Engineer: The target is the conjugative transfer protein MobI(A/C) from an unclassified Salinisphaera.

Target sequence: MTNTPNNTLDNDALHEVIQTIDKSLDDCFEQAKQLAQEFTDFRLLSLNDRPTMDMLWLMLYVNRRPDGTIYIYWRRARNSYVRDGAKRVISDHLPKPRSGPYRPSTLKSHSPPWSHETVLDTEVKAQHIRESAAALNTARRALLAVTPDLSHEDSED

Starting minibinder sequence: MSKDFSPLEDLLEAIFKVAKGEKSAEEALEELRAAVEEMKKRTGNEKLWGDFPADIEAAIKRLAEAR

Analyst: All structures and effects described here are computed predictions, with no binding measurements behind them.

Engineer: What does A to L at position 59, in the binder's third helix, do?

Analyst: The starting design has no reliable placement on the target, so A59 has no contacts to assign. Predicted affinity is about the same, and the start remains the running best. L59 rests against target A13, but this hydrophobic contact brings no clear benefit.

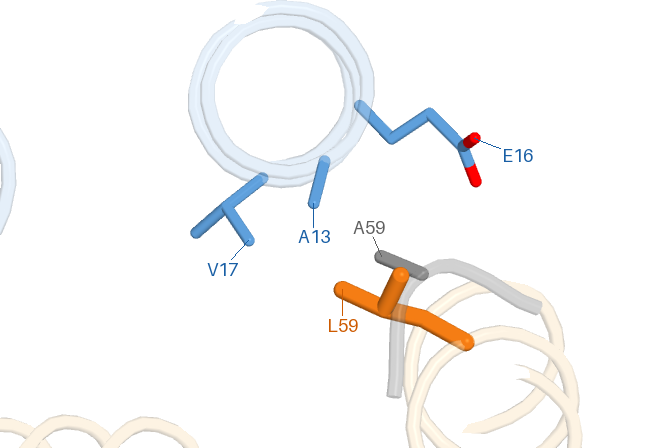
A to L at position 59, with the old side chain in gray, the new one in orange, and target A13, E16 and V17 in blue. Throughout, dashed lines are the polar contacts of just the one model drawn; some don't hold up in repeat predictions, and the text doesn't count them.

Engineer: And R to L at position 62, in the same helix?

Analyst: The partners of R62 are likewise unknown. This mutant is predicted to bind worse, so arginine stays. Its placement is also uncertain, leaving no contacts to explain the cost of trading a charge for a hydrophobic group.

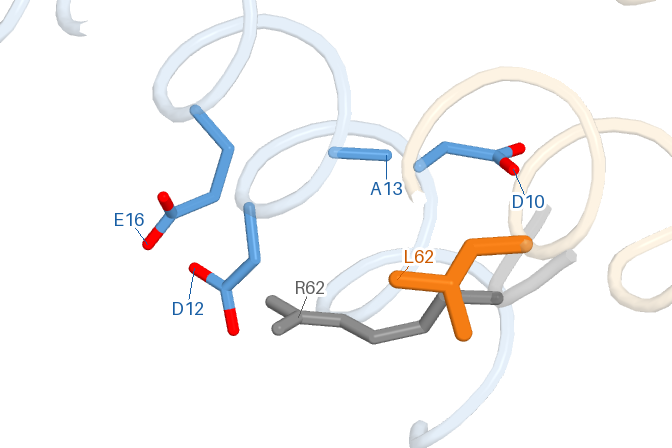
R to L at position 62, with target D10, D12, A13 and E16.

Engineer: What about L to Y at position 48, early in the third helix?

Analyst: L48 has no dependable contacts to compare. The predicted effect is negative, and leucine is kept. The binder still finds no definite position with the larger aromatic side chain, so the cause is unclear.

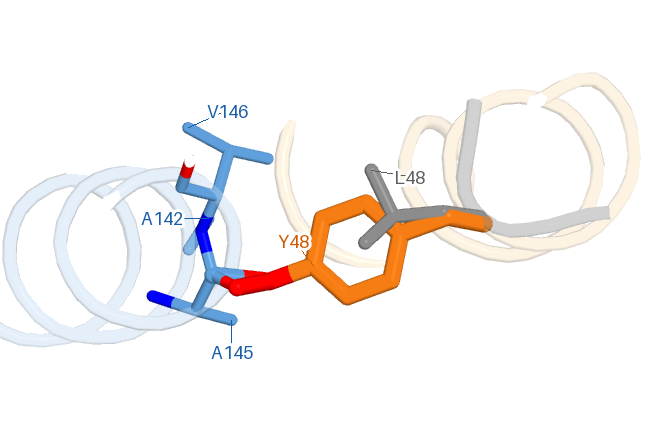
L to Y at position 48, with the old binder overlaid on the new pose beside target A142, A145 and V146.

Engineer: How does F to Y at position 5, in the binder's opening loop, fare?

Analyst: F5 cannot be located relative to the target either. Predicted affinity increases, making this mutant the running best. The binder now has a placement that can be interpreted, although Y5 makes no consistent contact with the target. The added hydroxyl may act indirectly, perhaps by settling the loop.

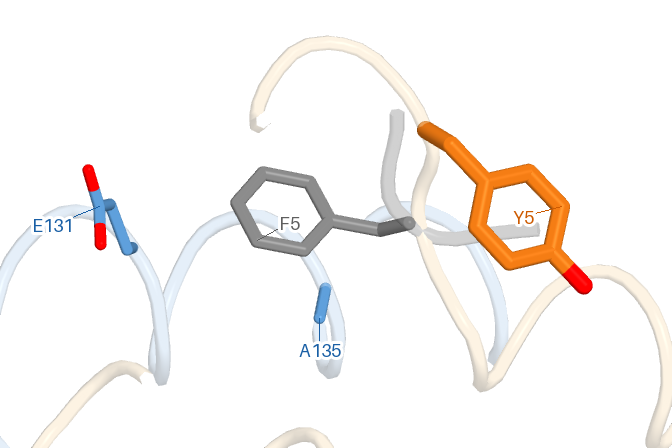
F to Y at position 5, with target E131 and A135.

Engineer: With Y5 carried forward, what follows from W to R at position 49?

Analyst: W49, in the third helix, hydrogen-bonds to target S132 and lies against both S132 and L136. Predicted affinity decreases sharply, so tryptophan stays. The mutant loses any reliable placement. Arginine can donate hydrogen bonds too, but its flexible, charged side chain probably cannot replace a broad ring against the target's leucine.

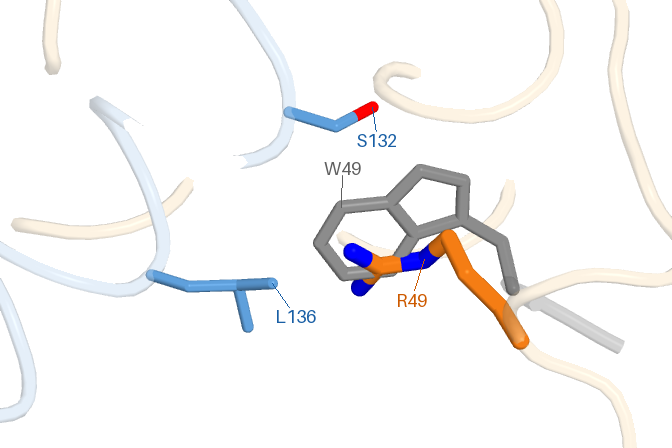
W to R at position 49, overlaid on the earlier design's pose with target S132 and L136.

Engineer: One turn along that helix, what about F to Y at position 52?

Analyst: F52 touches target T20 and L136. The mutant is predicted to bind far worse and is set aside. No trustworthy arrangement of the complex emerges. Since the only addition is a hydroxyl, the ring likely occupies a snug site that lacks room or a hydrogen-bond partner for it.

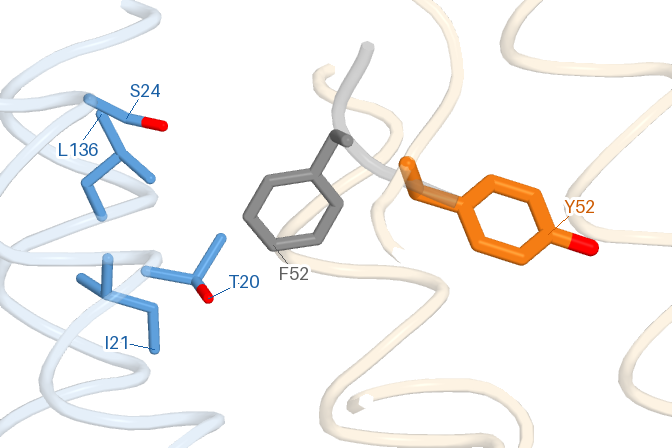
F to Y at position 52, with target T20, I21, S24 and L136.

Engineer: What happens with L to I at position 12, in the first helix?

Analyst: Binder L12 contacts target L143. The predicted effect is strongly positive, and this becomes the running best. I12 keeps L143 and also reaches target A139 and A142, while binder F16 shifts from target L9 to T147. Isoleucine is the same size as leucine but branches nearer the backbone, which may fit better against the shallow surface formed by the alanines.

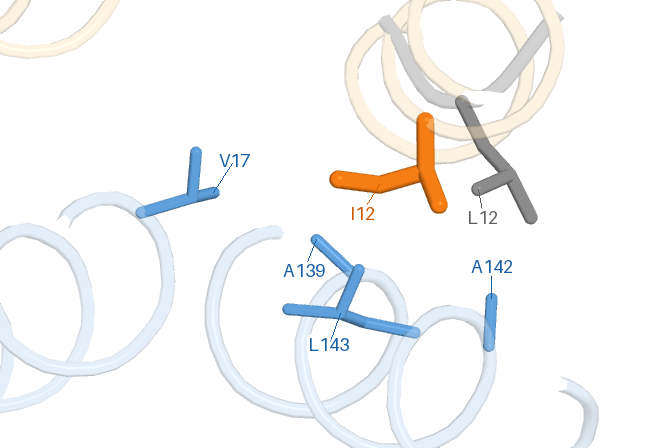
L to I at position 12, with target V17, A139, A142 and L143.

Engineer: On the design with Y5 and I12, what does M to Q at position 1 do?

Analyst: M1, at the tip of the opening loop, has no persistent target partner. Predicted affinity is essentially unchanged, and methionine remains. Q1 finds no partner either, which probably explains why the extra polarity matters little.

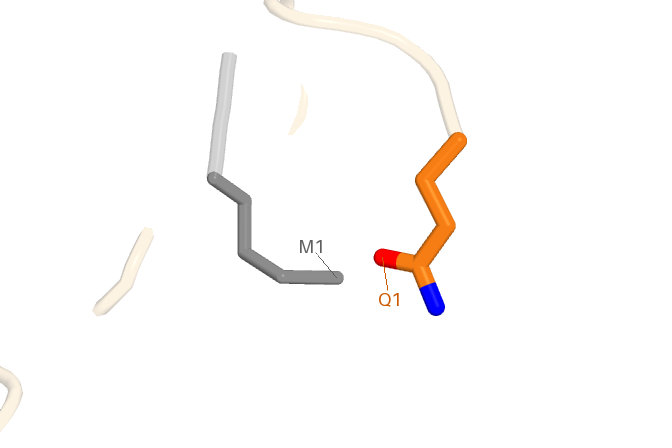
M to Q at position 1, with the old binder overlaid on the new pose and no target residue close enough to draw.

Engineer: And I to E at position 56, in the third helix?

Analyst: I56 sits against target V17 and T20. This mutant is far inferior by the score, so isoleucine is retained. The binder can no longer be placed with confidence. A likely cause is the cost of burying a carboxylate against valine, where nothing balances its charge.

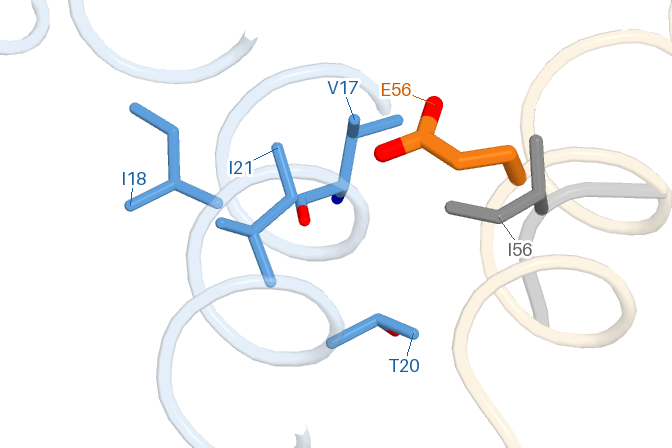
I to E at position 56, overlaid on the earlier design's pose with target V17, I18, T20 and I21.

Engineer: Back in the first helix, how about L to A at position 8?

Analyst: L8 covers target A135, L136 and A139. Predicted affinity decreases greatly, and the substitution is dropped. The complex has no well-defined arrangement with A8. A lone methyl group presumably falls short of this hydrophobic patch and leaves a gap.

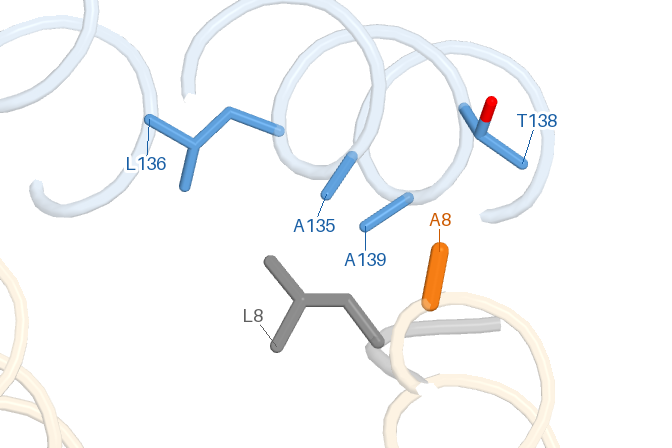
L to A at position 8, with target A135, L136, T138 and A139.

Engineer: What about L to K at position 8?

Analyst: The comparison is again with leucine on target A135, L136 and A139. The predicted effect is strongly negative, so L8 stays. This mutant also lacks a dependable placement. Lysine has length, but it is unbranched and ends in a charge, suggesting that the patch needs nonpolar bulk as well as reach.

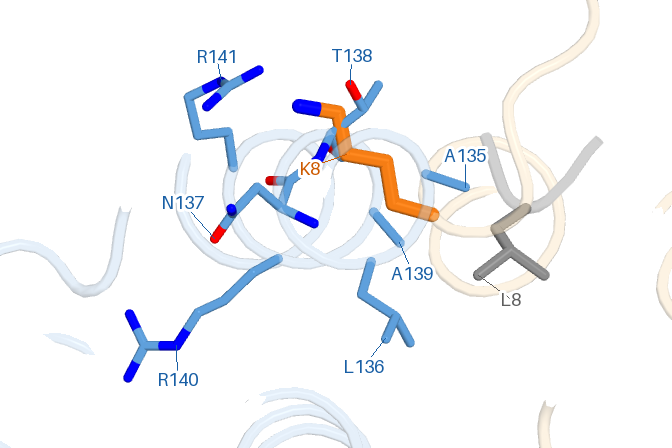
L to K at position 8, overlaid on the earlier design's pose with target residues A135 through R141.

Engineer: What comes of D to G at position 55, in the third helix?

Analyst: D55 leans on target T20. The mutant is predicted to bind better and takes over as the running best. G55 only grazes target E16 and T20, while binder L48 gains a contact with target C28. Glycine usually costs helix stability, but removing the side chain may let this helix seat more closely. Losing a negative charge near target E16 could also help.

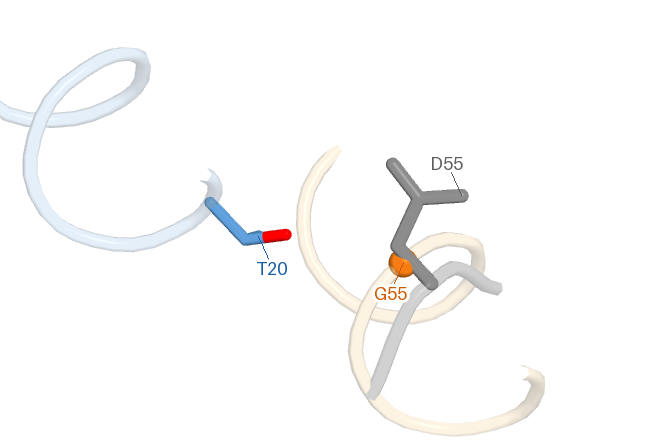
D to G at position 55, with target T20.

Engineer: Now that G55 is included, what does M to Q at position 1 give?

Analyst: M1 still makes no lasting contact with the target. The predicted effect is again neutral, and the running best is unchanged. Q1 also stays unengaged, consistent with this end of the chain lying outside the interface.

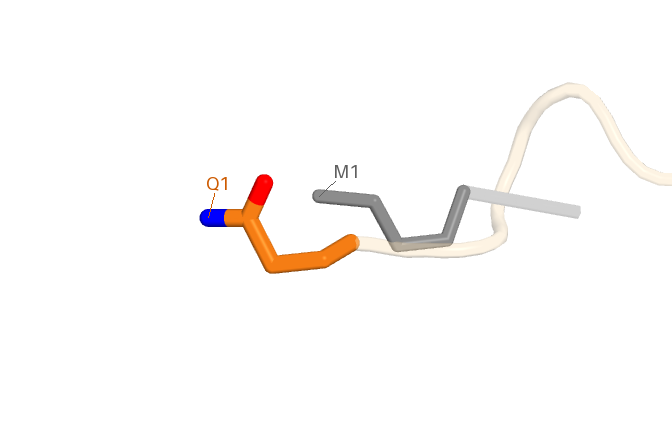
M to Q at position 1, with no target residue near enough to show.

Engineer: How does E to Y at position 9, in the first helix, compare?

Analyst: Binder E9 touches target T138. The two designs are about level by the score, so glutamate stays. Y9 keeps T138 and extends to target A142. That contact may be too peripheral to matter, or it may be offset by losing a helix-friendly glutamate.

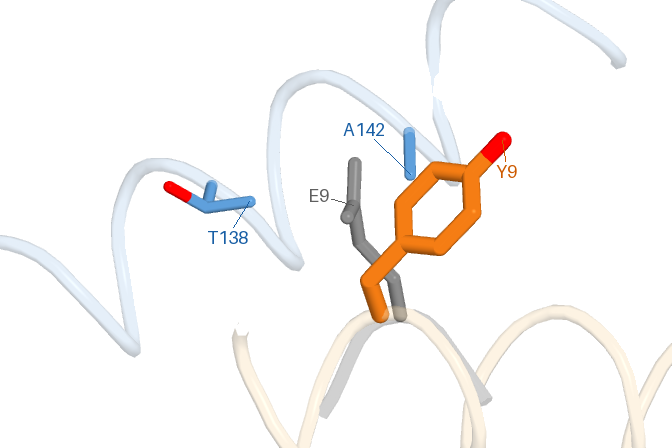
E to Y at position 9, with target T138 and A142.

Engineer: And G to T at position 55?

Analyst: G55 just brushes target E16 and T20. Predicted affinity decreases, and glycine is kept. T55 makes fuller contact with both residues, yet its branched side chain may hold the helices apart. Because neutral threonine and charged aspartate both trail glycine, small size seems a better explanation here than charge alone.

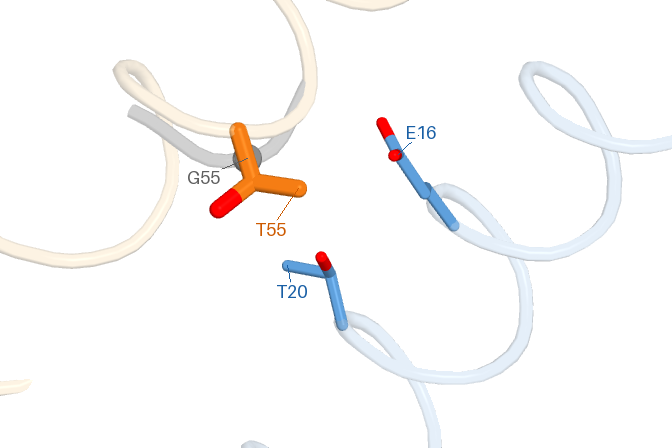
G to T at position 55, with target E16 and T20.

Engineer: What does L to M at position 8 do?

Analyst: L8 lies across target A135, L136 and A139. The mutant is predicted to bind about equally well, and leucine remains. M8 holds A135 and A139 but loses L136, while binder R62 gains contact and a salt bridge with target D12. Set beside alanine and lysine, methionine suggests that this site accepts some variation in shape if the side chain stays large and nonpolar.

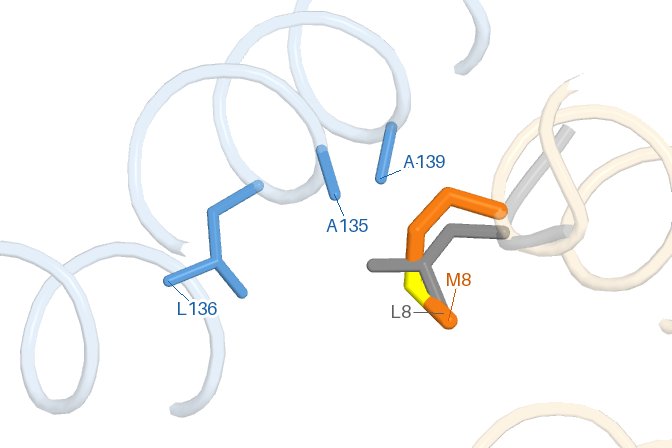
L to M at position 8, with target A135, L136 and A139.

Engineer: What about I to E at position 56, this time next to G55?

Analyst: I56 still rests on target V17 and T20. The predicted effect is large and negative, so the running best stands. E56 hydrogen-bonds to T20 but gives up the packing there and on V17. Binder I12, T43 and F52 also lose their respective contacts with target A142, S132 and T20. The polar bond apparently cannot make up for a hydrophobic contact that helps seat the wider interface.

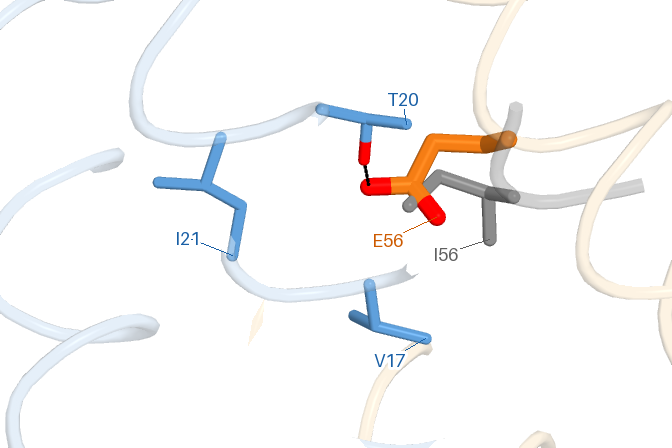
I to E at position 56, with target V17, T20 and I21.

Engineer: Which design is best overall?

Analyst: It combines F to Y at position 5, L to I at position 12 and D to G at position 55. It is predicted to bind far better than the start, with a confidently modelled interface.

Final sequence: MSKDYSPLEDLIEAIFKVAKGEKSAEEALEELRAAVEEMKKRTGNEKLWGDFPAGIEAAIKRLAEAR

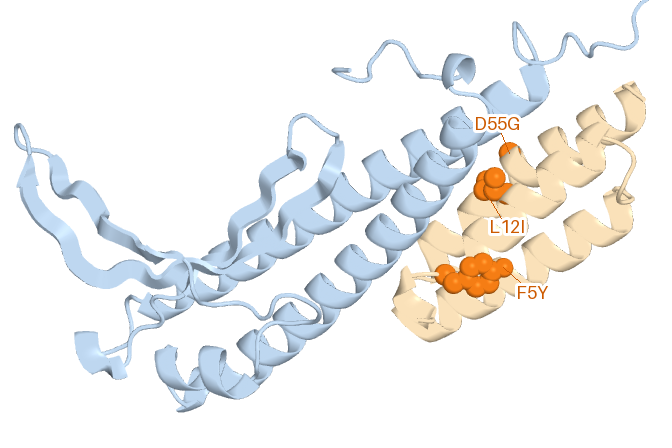
The whole final complex, with the target in pale blue, the binder in pale orange and the side chains that differ from the start as orange spheres.

Engineer: What does this target want from a binder?

Analyst: The predictions favor a closely fitted hydrophobic face against the target's helices. On the binder's first helix, position 8 needs a sizeable nonpolar side chain, leucine or methionine, over target A135 and A139. Position 12 prefers isoleucine to leucine against target A139, A142 and L143. On the third helix, the favored residues are W49 against target S132 and L136, F52 against T20 and L136, and I56 against V17 and T20, with glycine leaving room at position 55. Tyrosine is preferred at position 5, though direct contacts do not explain why.

Other modelled contacts surround this core, at positions no substitution tests. Binder I15 meets target V17, F16 meets target L14, L143, V146 and T147, and M39 meets target A135. Binder T43 and N45 hydrogen-bond to target H128 and Q31, the former through the backbone. Binder R62, varied only before the placement is clear, forms a salt bridge with target E16.

The predictions argue against charge at positions 8, 49 and 56, shrinking position 8 to alanine, adding a hydroxyl to F52 and putting bulk at position 55. An extra contact alone, as with Y9 or T55, does not ensure higher predicted affinity.